Substitutions in a minibinder against an acyl carrier protein

The starting design was a helical minibinder of 64 residues, modelled with its first and third helices against a largely helical surface of acyl carrier protein from Hyphomicrobiales.

Target sequence: MSSTFDRVADIIAETSEIDREEITPESHTIEDLGIDSLDFLDIVFAIDKEFGIKIPLEKWTQEVNEGQVPTEEYFVLKNLCAKIDELVAAKAAG

Starting design: PGLSPYEIRRLRRRGREYLEEGEEQGVNAAEYDGDMERALEEARTPLEAYLAMRRIVDEAVARQ

Here is the predicted structure of the unmutated complex.
């Protein structure tokens, strides 16, 4: 089975025309990959459907804007994937 | 300020998809068309439009 990272990276490559081999667990989706806001929203929607979750993007954005959480905790892929895994686990438990 | 014509077209298409998912759960999409258009007109960024449209549909589904 593909890892969470592999599944997310495939979605990003398909949605944003970024070469799959440029996408690493250490990539920042905005700063390193240069994903524009419309493509990012499409990626979030695709992740929600792929994993059966709802990414709380408003909450994440607000926490970053308020300085509570650094951007890396949500937008560097290894960290994003960890958050996705947490959301999947939480949905399965509820 | 505000959304470009390209951004509006893409977000409107996505909003229709959200409404279609809501219809599968019993939402009357026509009831919310005005709210969805207002969300596109009022948004300053694509993120604002996205969040507003998702909120409209999520609340509509909850009412079912």
């Amino acid at each position: 089975m593909s890892s969470t990272f592999d599944r997310v990276a495939d979605i990003i490559a398909e949605t944003s025309e970024i070469d799959r081999e440029e996408i690493t667990p250490e990539s920042h989706t905005i700063e390193d990959l240069g994903i524009d806001s419309l493509d990012f929203l499409d990626i979030v929607f695709a992740i929600d459907k792929e994993f059966g979750i709802k990414i709380p993007l408003e909450k994440w954005t607000q926490e970053v804007n308020e300085g509570q959480v650094p951007t890396e905790e949500y937008f560097v892929l290894k960290n994003l994937c960890a958050k996705i895994d947490e959301l999947v686990a939480a949905k399965a438990a509820g | 300020p505000g959304l470009s014509p390209y951004e509006i077209r893409r977000l409107r298409r996505r909003g229709r998809e959200y409404l279609e998912e809501g219809e599968e759960q019993g939402v009357n999409a026509a009831e919310y068309d005005g709210d969805m258009e207002r969300a596109l007109e009022e948004a300053r960024t694509p993120l604002e439009a996205y969040l507003a449209m998702r909120r409209i549909v999520d609340e509509a589904v909850a009412r079912q």

Binder residues Y6, E7, R10, L11 and P46 gathered around target L38, while R14, Y18 and E21 lay against target F45. Along helix 1, salt bridges joined R10 to target D39 and D42, R14 to target D42, and E21 to target K49. On helix 3, L47 touched target L57 and T61, Y50 touched target L41, and L51 touched target E58. Binder R54 and D58 paired with target D48 and K54, respectively. All structures and outcomes were computed rather than measured, with each effect judged by comparing predicted interfaces.

The first variant changed E to V at position 21, replacing the glutamate that met target F45 and K49. It was predicted to bind about as well as the starting design, which was retained. V21 made no lasting contact with the target, suggesting that the original salt bridge contributed little.

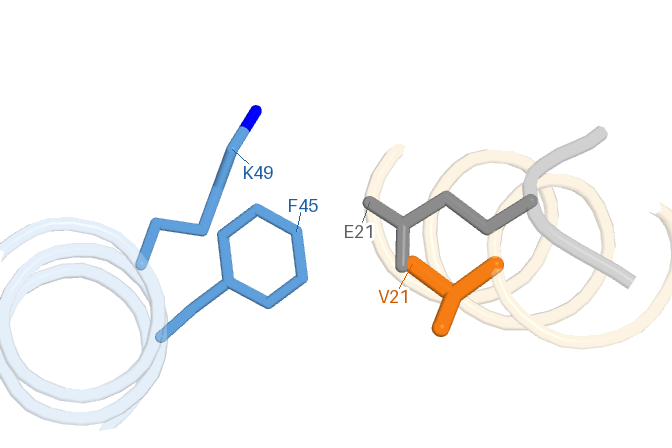
E to V at position 21 near target F45 and K49, with the old side chain in gray, the new one in orange and target residues in blue. These views use one predicted model apiece and draw its polar contacts as dashes; the text goes by what most predictions agree on, which may be fewer bonds.

Substituting R to L at position 54 removed the partner of target D48. This binder was predicted to underperform the starting design and was set aside. It could not be placed reliably on the target, possibly because leucine offered nothing to the charged residues nearby.

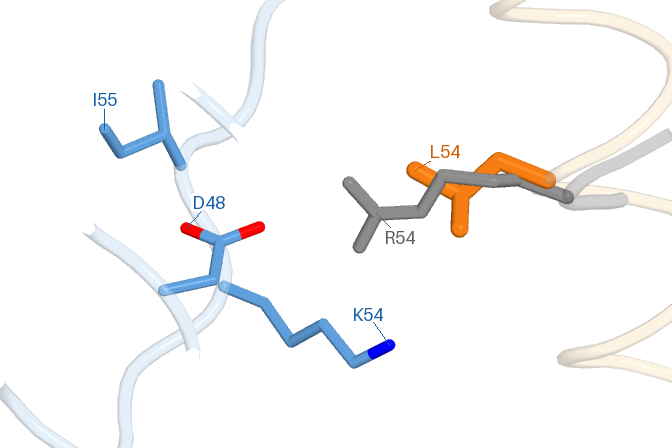
R to L at position 54, with target D48, K54 and I55.

The next variant combined Y to M at position 18 with D to E at position 58, where the old residues had contacted target F45 and K54, respectively. Its predicted affinity rose above that of the start, making it the best design so far. M18 only grazed F45, while binder E58 kept the salt bridge and also rested against K54. Glutamate's longer reach may have helped, but this comparison could not separate the two substitutions.

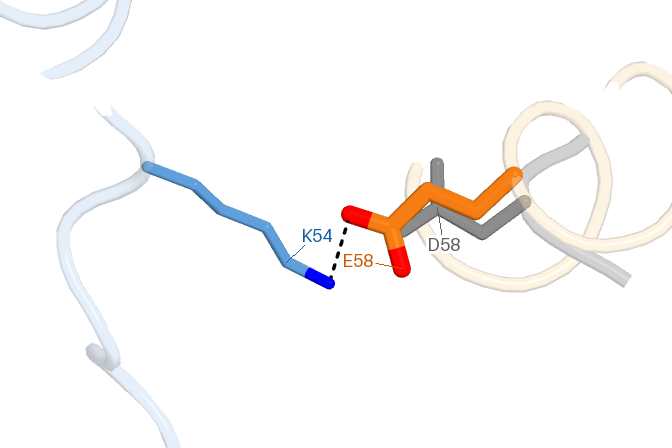
D to E at position 58, with target K54.

On this new background, E to V at position 21 was tried again, with E21 still touching target F45 and pairing with target K49. The variant was expected to bind more avidly than the best design so far, and V21 was carried forward. The valine lay against K49, binder Y50 gained a hydrogen bond to the backbone of target F45, and binder R54 came close to the similarly charged target K54. A small shift in seating may explain why the same substitution fared differently here.

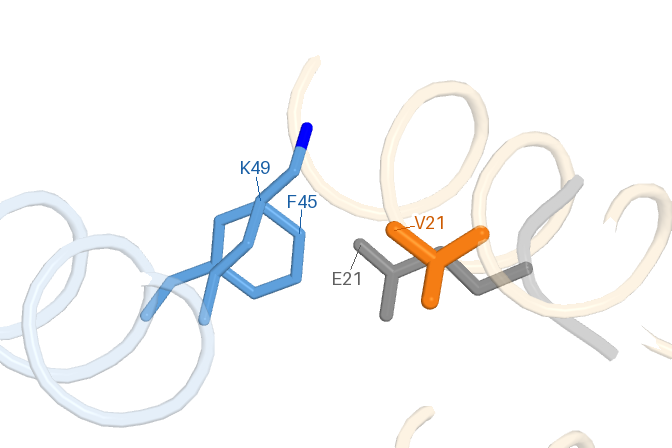
E to V at position 21, with target F45 and K49.

M to Y at position 18 was then paired with A to S at position 43. M18 now rested on target F45, whereas A43, in a binder loop, had no consistent target contact. The binder was predicted to underperform the best design so far by a wide margin, and no dependable binding arrangement emerged. Tyrosine had fitted in the starting design, so its bulk in this altered setting, the loop substitution or both could have been responsible.

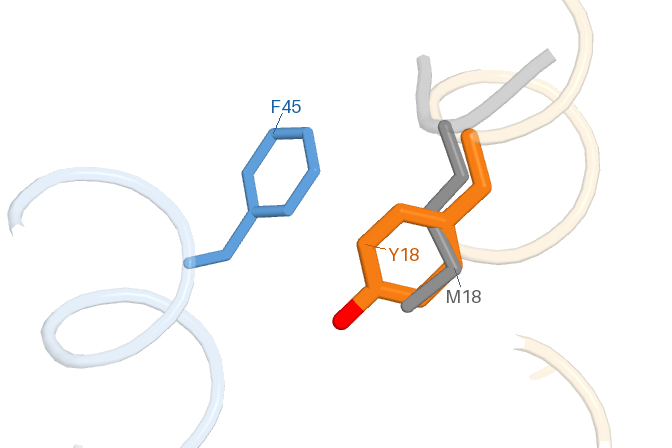
M to Y at position 18, with target F45.

Another variant carried R to Y at position 14 and L to T at position 47. R14 had paired with target D42 and touched target F45, while L47 had touched target L57. Predicted affinity sank far below that of the best design so far, and the binder's placement became uncertain. Losing either the positive charge or the leucine's nonpolar surface could have caused the decline.

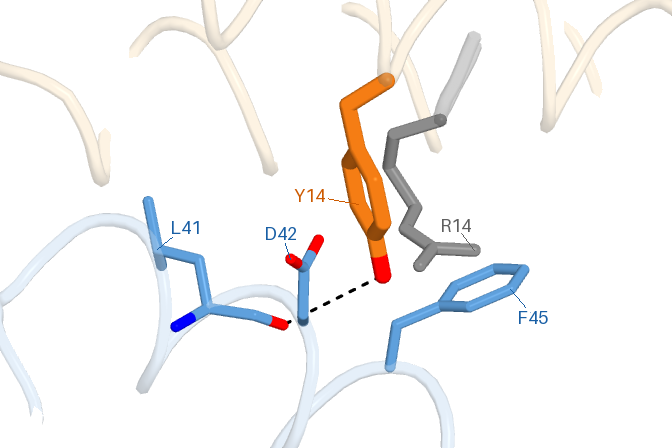
R to Y at position 14, with target L41, D42 and F45.

R to E at position 10 came together with V to Y at position 21. R10 had touched target L38 and bridged to target D39 and D42, and V21 had met target K49. The variant was expected to bind far less avidly than the best design so far. Its contacts were unresolved. Repulsion between glutamate and the two aspartates was a plausible cause, although the tyrosine could also have contributed.

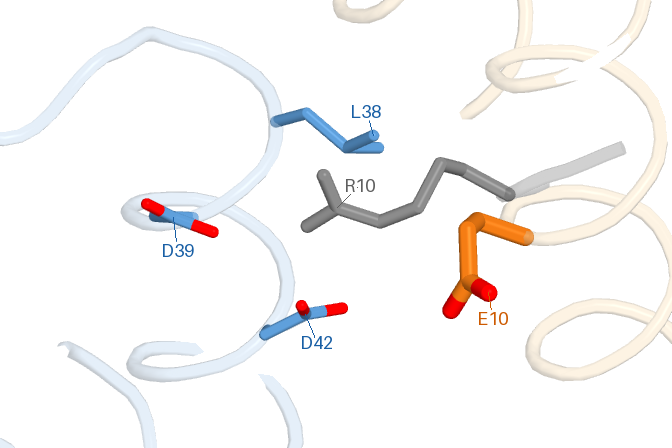
R to E at position 10, with target L38, D39 and D42.

The following variant changed R to W at position 14 and E to R at position 58, replacing the salt-bridge partners of target D42 and K54. In the prediction, it greatly underperformed the best design so far and found no well-defined seat. Both charge pairs were presumably lost, and the new arginine may have repelled target K54.

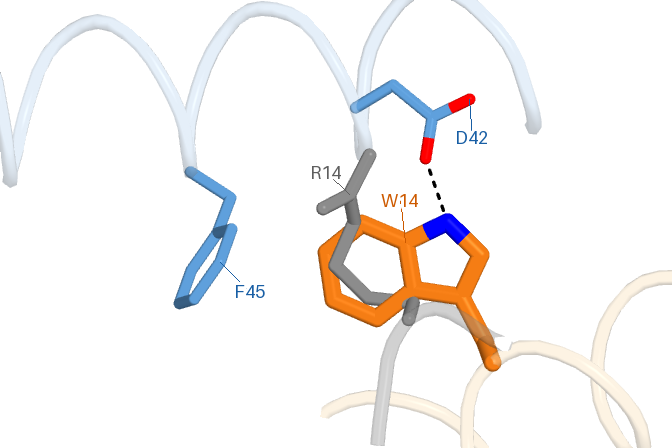
R to W at position 14, with target D42 and F45.

R to Y at position 14 was next combined with L to M at position 47, again altering residues that touched target D42, F45 and L57. Computed affinity fell far below that of the best design so far, with no trustworthy model of the complex. Because methionine kept position 47 nonpolar, the loss of R14 was the likelier cause, though it was not tested alone.

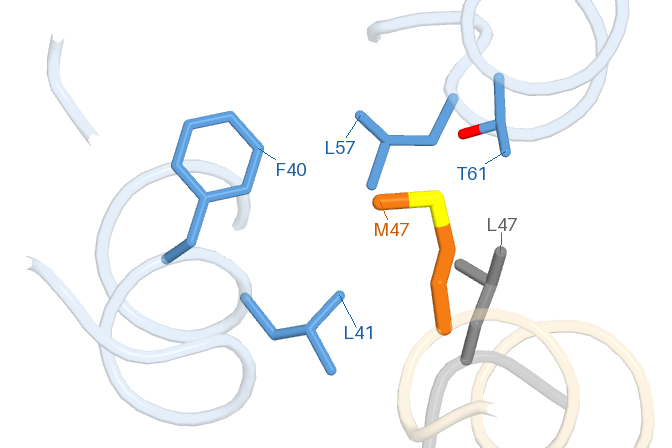
L to M at position 47, with target F40, L41, L57 and T61.

Changing R to W at position 13 replaced an arginine that only brushed target D42. The variant was predicted to bind about as well as the best design so far and was not adopted. W13 had no persistent target contact, so this position probably lay at the margin of the interface.

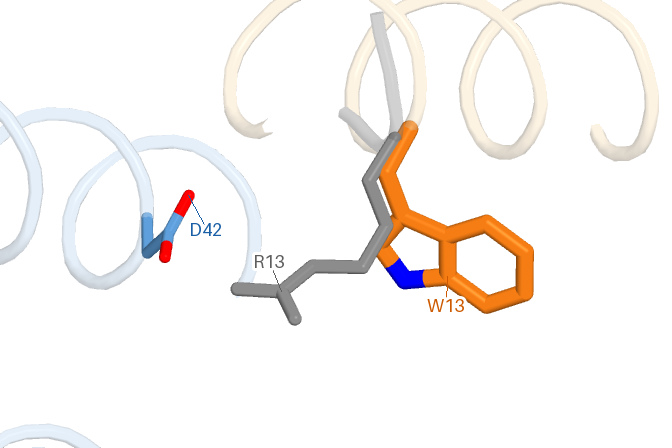
R to W at position 13, with target D42.

The substitution of M to V at position 18 shortened a side chain resting on target F45. This binder was modelled as greatly underperforming the best design so far. V18 still touched F45, but binder Y50 lost its hydrogen bond to that residue's backbone. The branched valine may have seated the helices differently from the longer, flexible methionine.

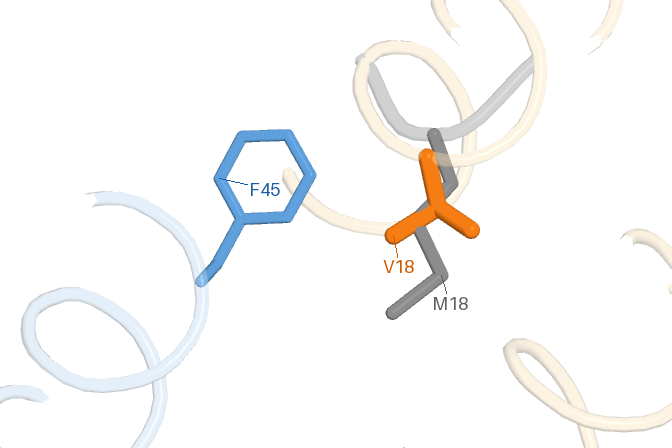
M to V at position 18, with target F45.

Next came E to L at position 7, one of the residues surrounding target L38. Predicted affinity dropped far below that of the best design so far, and the binder could not be positioned with confidence. Leucine would ordinarily suit a nonpolar neighbour, so the contacts did not explain this result.

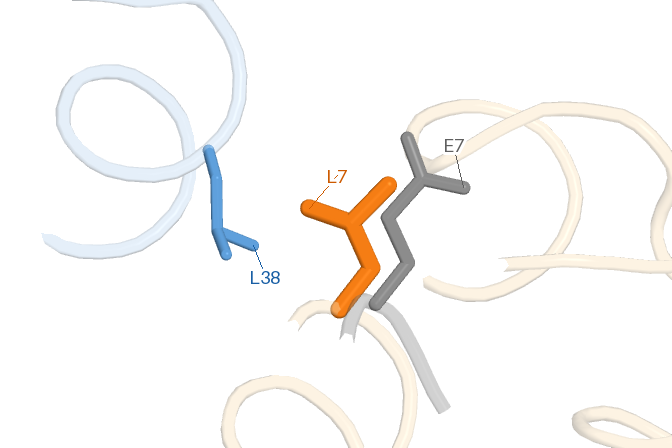
E to L at position 7, with target L38.

R to P at position 14 was tried with E to D at position 17. Both old residues touched target F45, and R14 also paired with target D42. The variant was expected to bind much less avidly than the best design so far. P14 touched D42 without a salt bridge, D17 stayed against F45, and binder R10 gained a bridge to target D36. Proline removed a charge and may have distorted helix 1, although its effect could not be separated from that of D17.

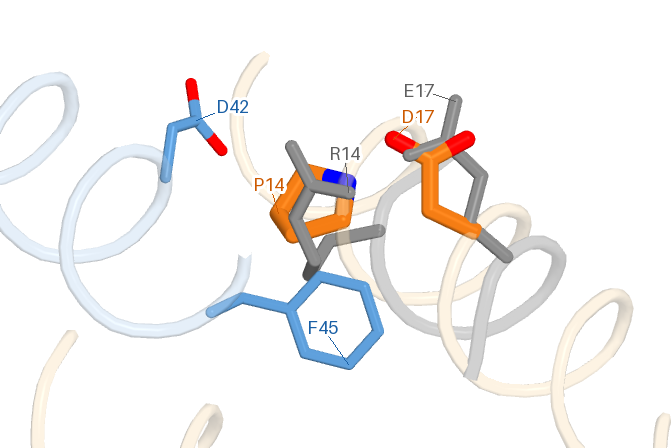
R to P at position 14 and E to D at position 17, with target D42 and F45.

Changing R to D at position 54 reversed a charge. The arginine had paired with target D48 and hydrogen-bonded to the backbone of target I55, while lying against the positive target K54. This binder was predicted to outbind the best design so far and took its place. Binder D54 formed a salt bridge with target K54, and binder R55 gained one with target E58. Aspartate probably turned a repulsion into an attraction, whereas the earlier leucine had removed a charge pair without supplying another.

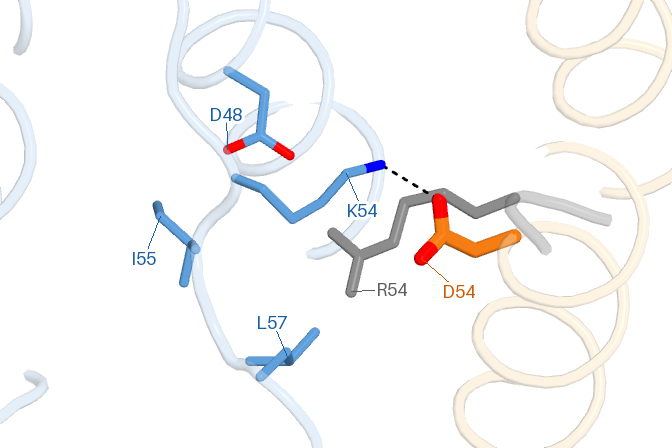
R to D at position 54, with target D48, K54, I55 and L57.

With D54 in place, E to D at position 58 shortened the binder's other partner for target K54. Predicted affinity stayed about level with that of the best design so far, and glutamate was retained. D58 preserved the salt bridge, so either acid seemed adequate. This hinted that M18 had mattered more in the earlier paired gain, though the background had since changed.

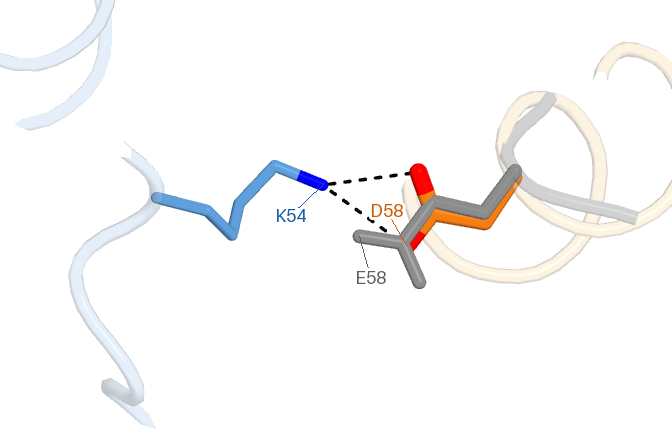
E to D at position 58, with target K54.

The substitution of L to H at position 51 replaced a leucine lying against target E58. The variant was expected to bind far less avidly than the best design so far. H51 kept that contact and added a hydrogen bond to the same glutamate, but binder Y50 lost its contact with target L57. The new polar bond apparently did not compensate for the disturbed nonpolar packing.

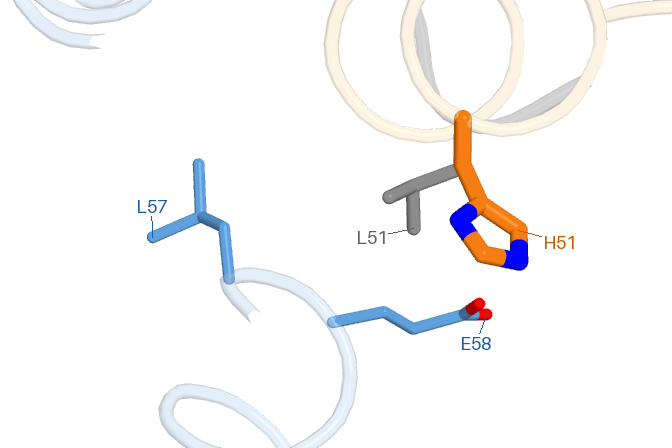
L to H at position 51, with target L57 and E58.

The best design overall carried Y to M at position 18, E to V at position 21, R to D at position 54 and D to E at position 58. Its interface was modelled with confidence, and its predicted binding ranked far above that of the start.

Final design: PGLSPYEIRRLRRRGREMLEVGEEQGVNAAEYDGDMERALEEARTPLEAYLAMDRIVEEAVARQ

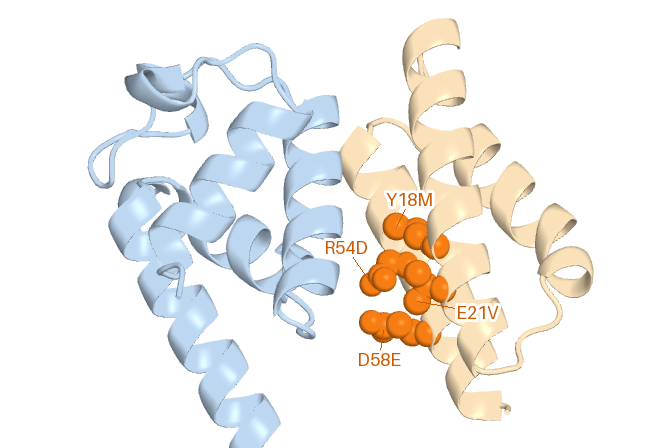
The whole final complex, with the target in pale blue, the binder in pale orange and side chains that differ from the start as orange spheres.

Against this target, the predictions favored a binder that surrounded target L38 with Y6, E7, R10, L11 and P46, and met target D39 and D42 with arginines at positions 10 and 14. Near target F45, they favored flexible methionine at position 18, accompanied by valine at 21. On helix 3, the preferred design laid the largely nonpolar L47, Y50 and L51 across the region of target L41, F45, L57 and E58. It offered acids at positions 54 and 58 to target K54, and R55 to target E58.

The substitutions to avoid, by prediction, were leucine at binder position 7 or 54, valine at 18 and histidine at 51. Every variant lacking R10 or R14 also fared far worse, although each carried a second substitution, so the predictions favored keeping both arginines opposite the target's aspartates.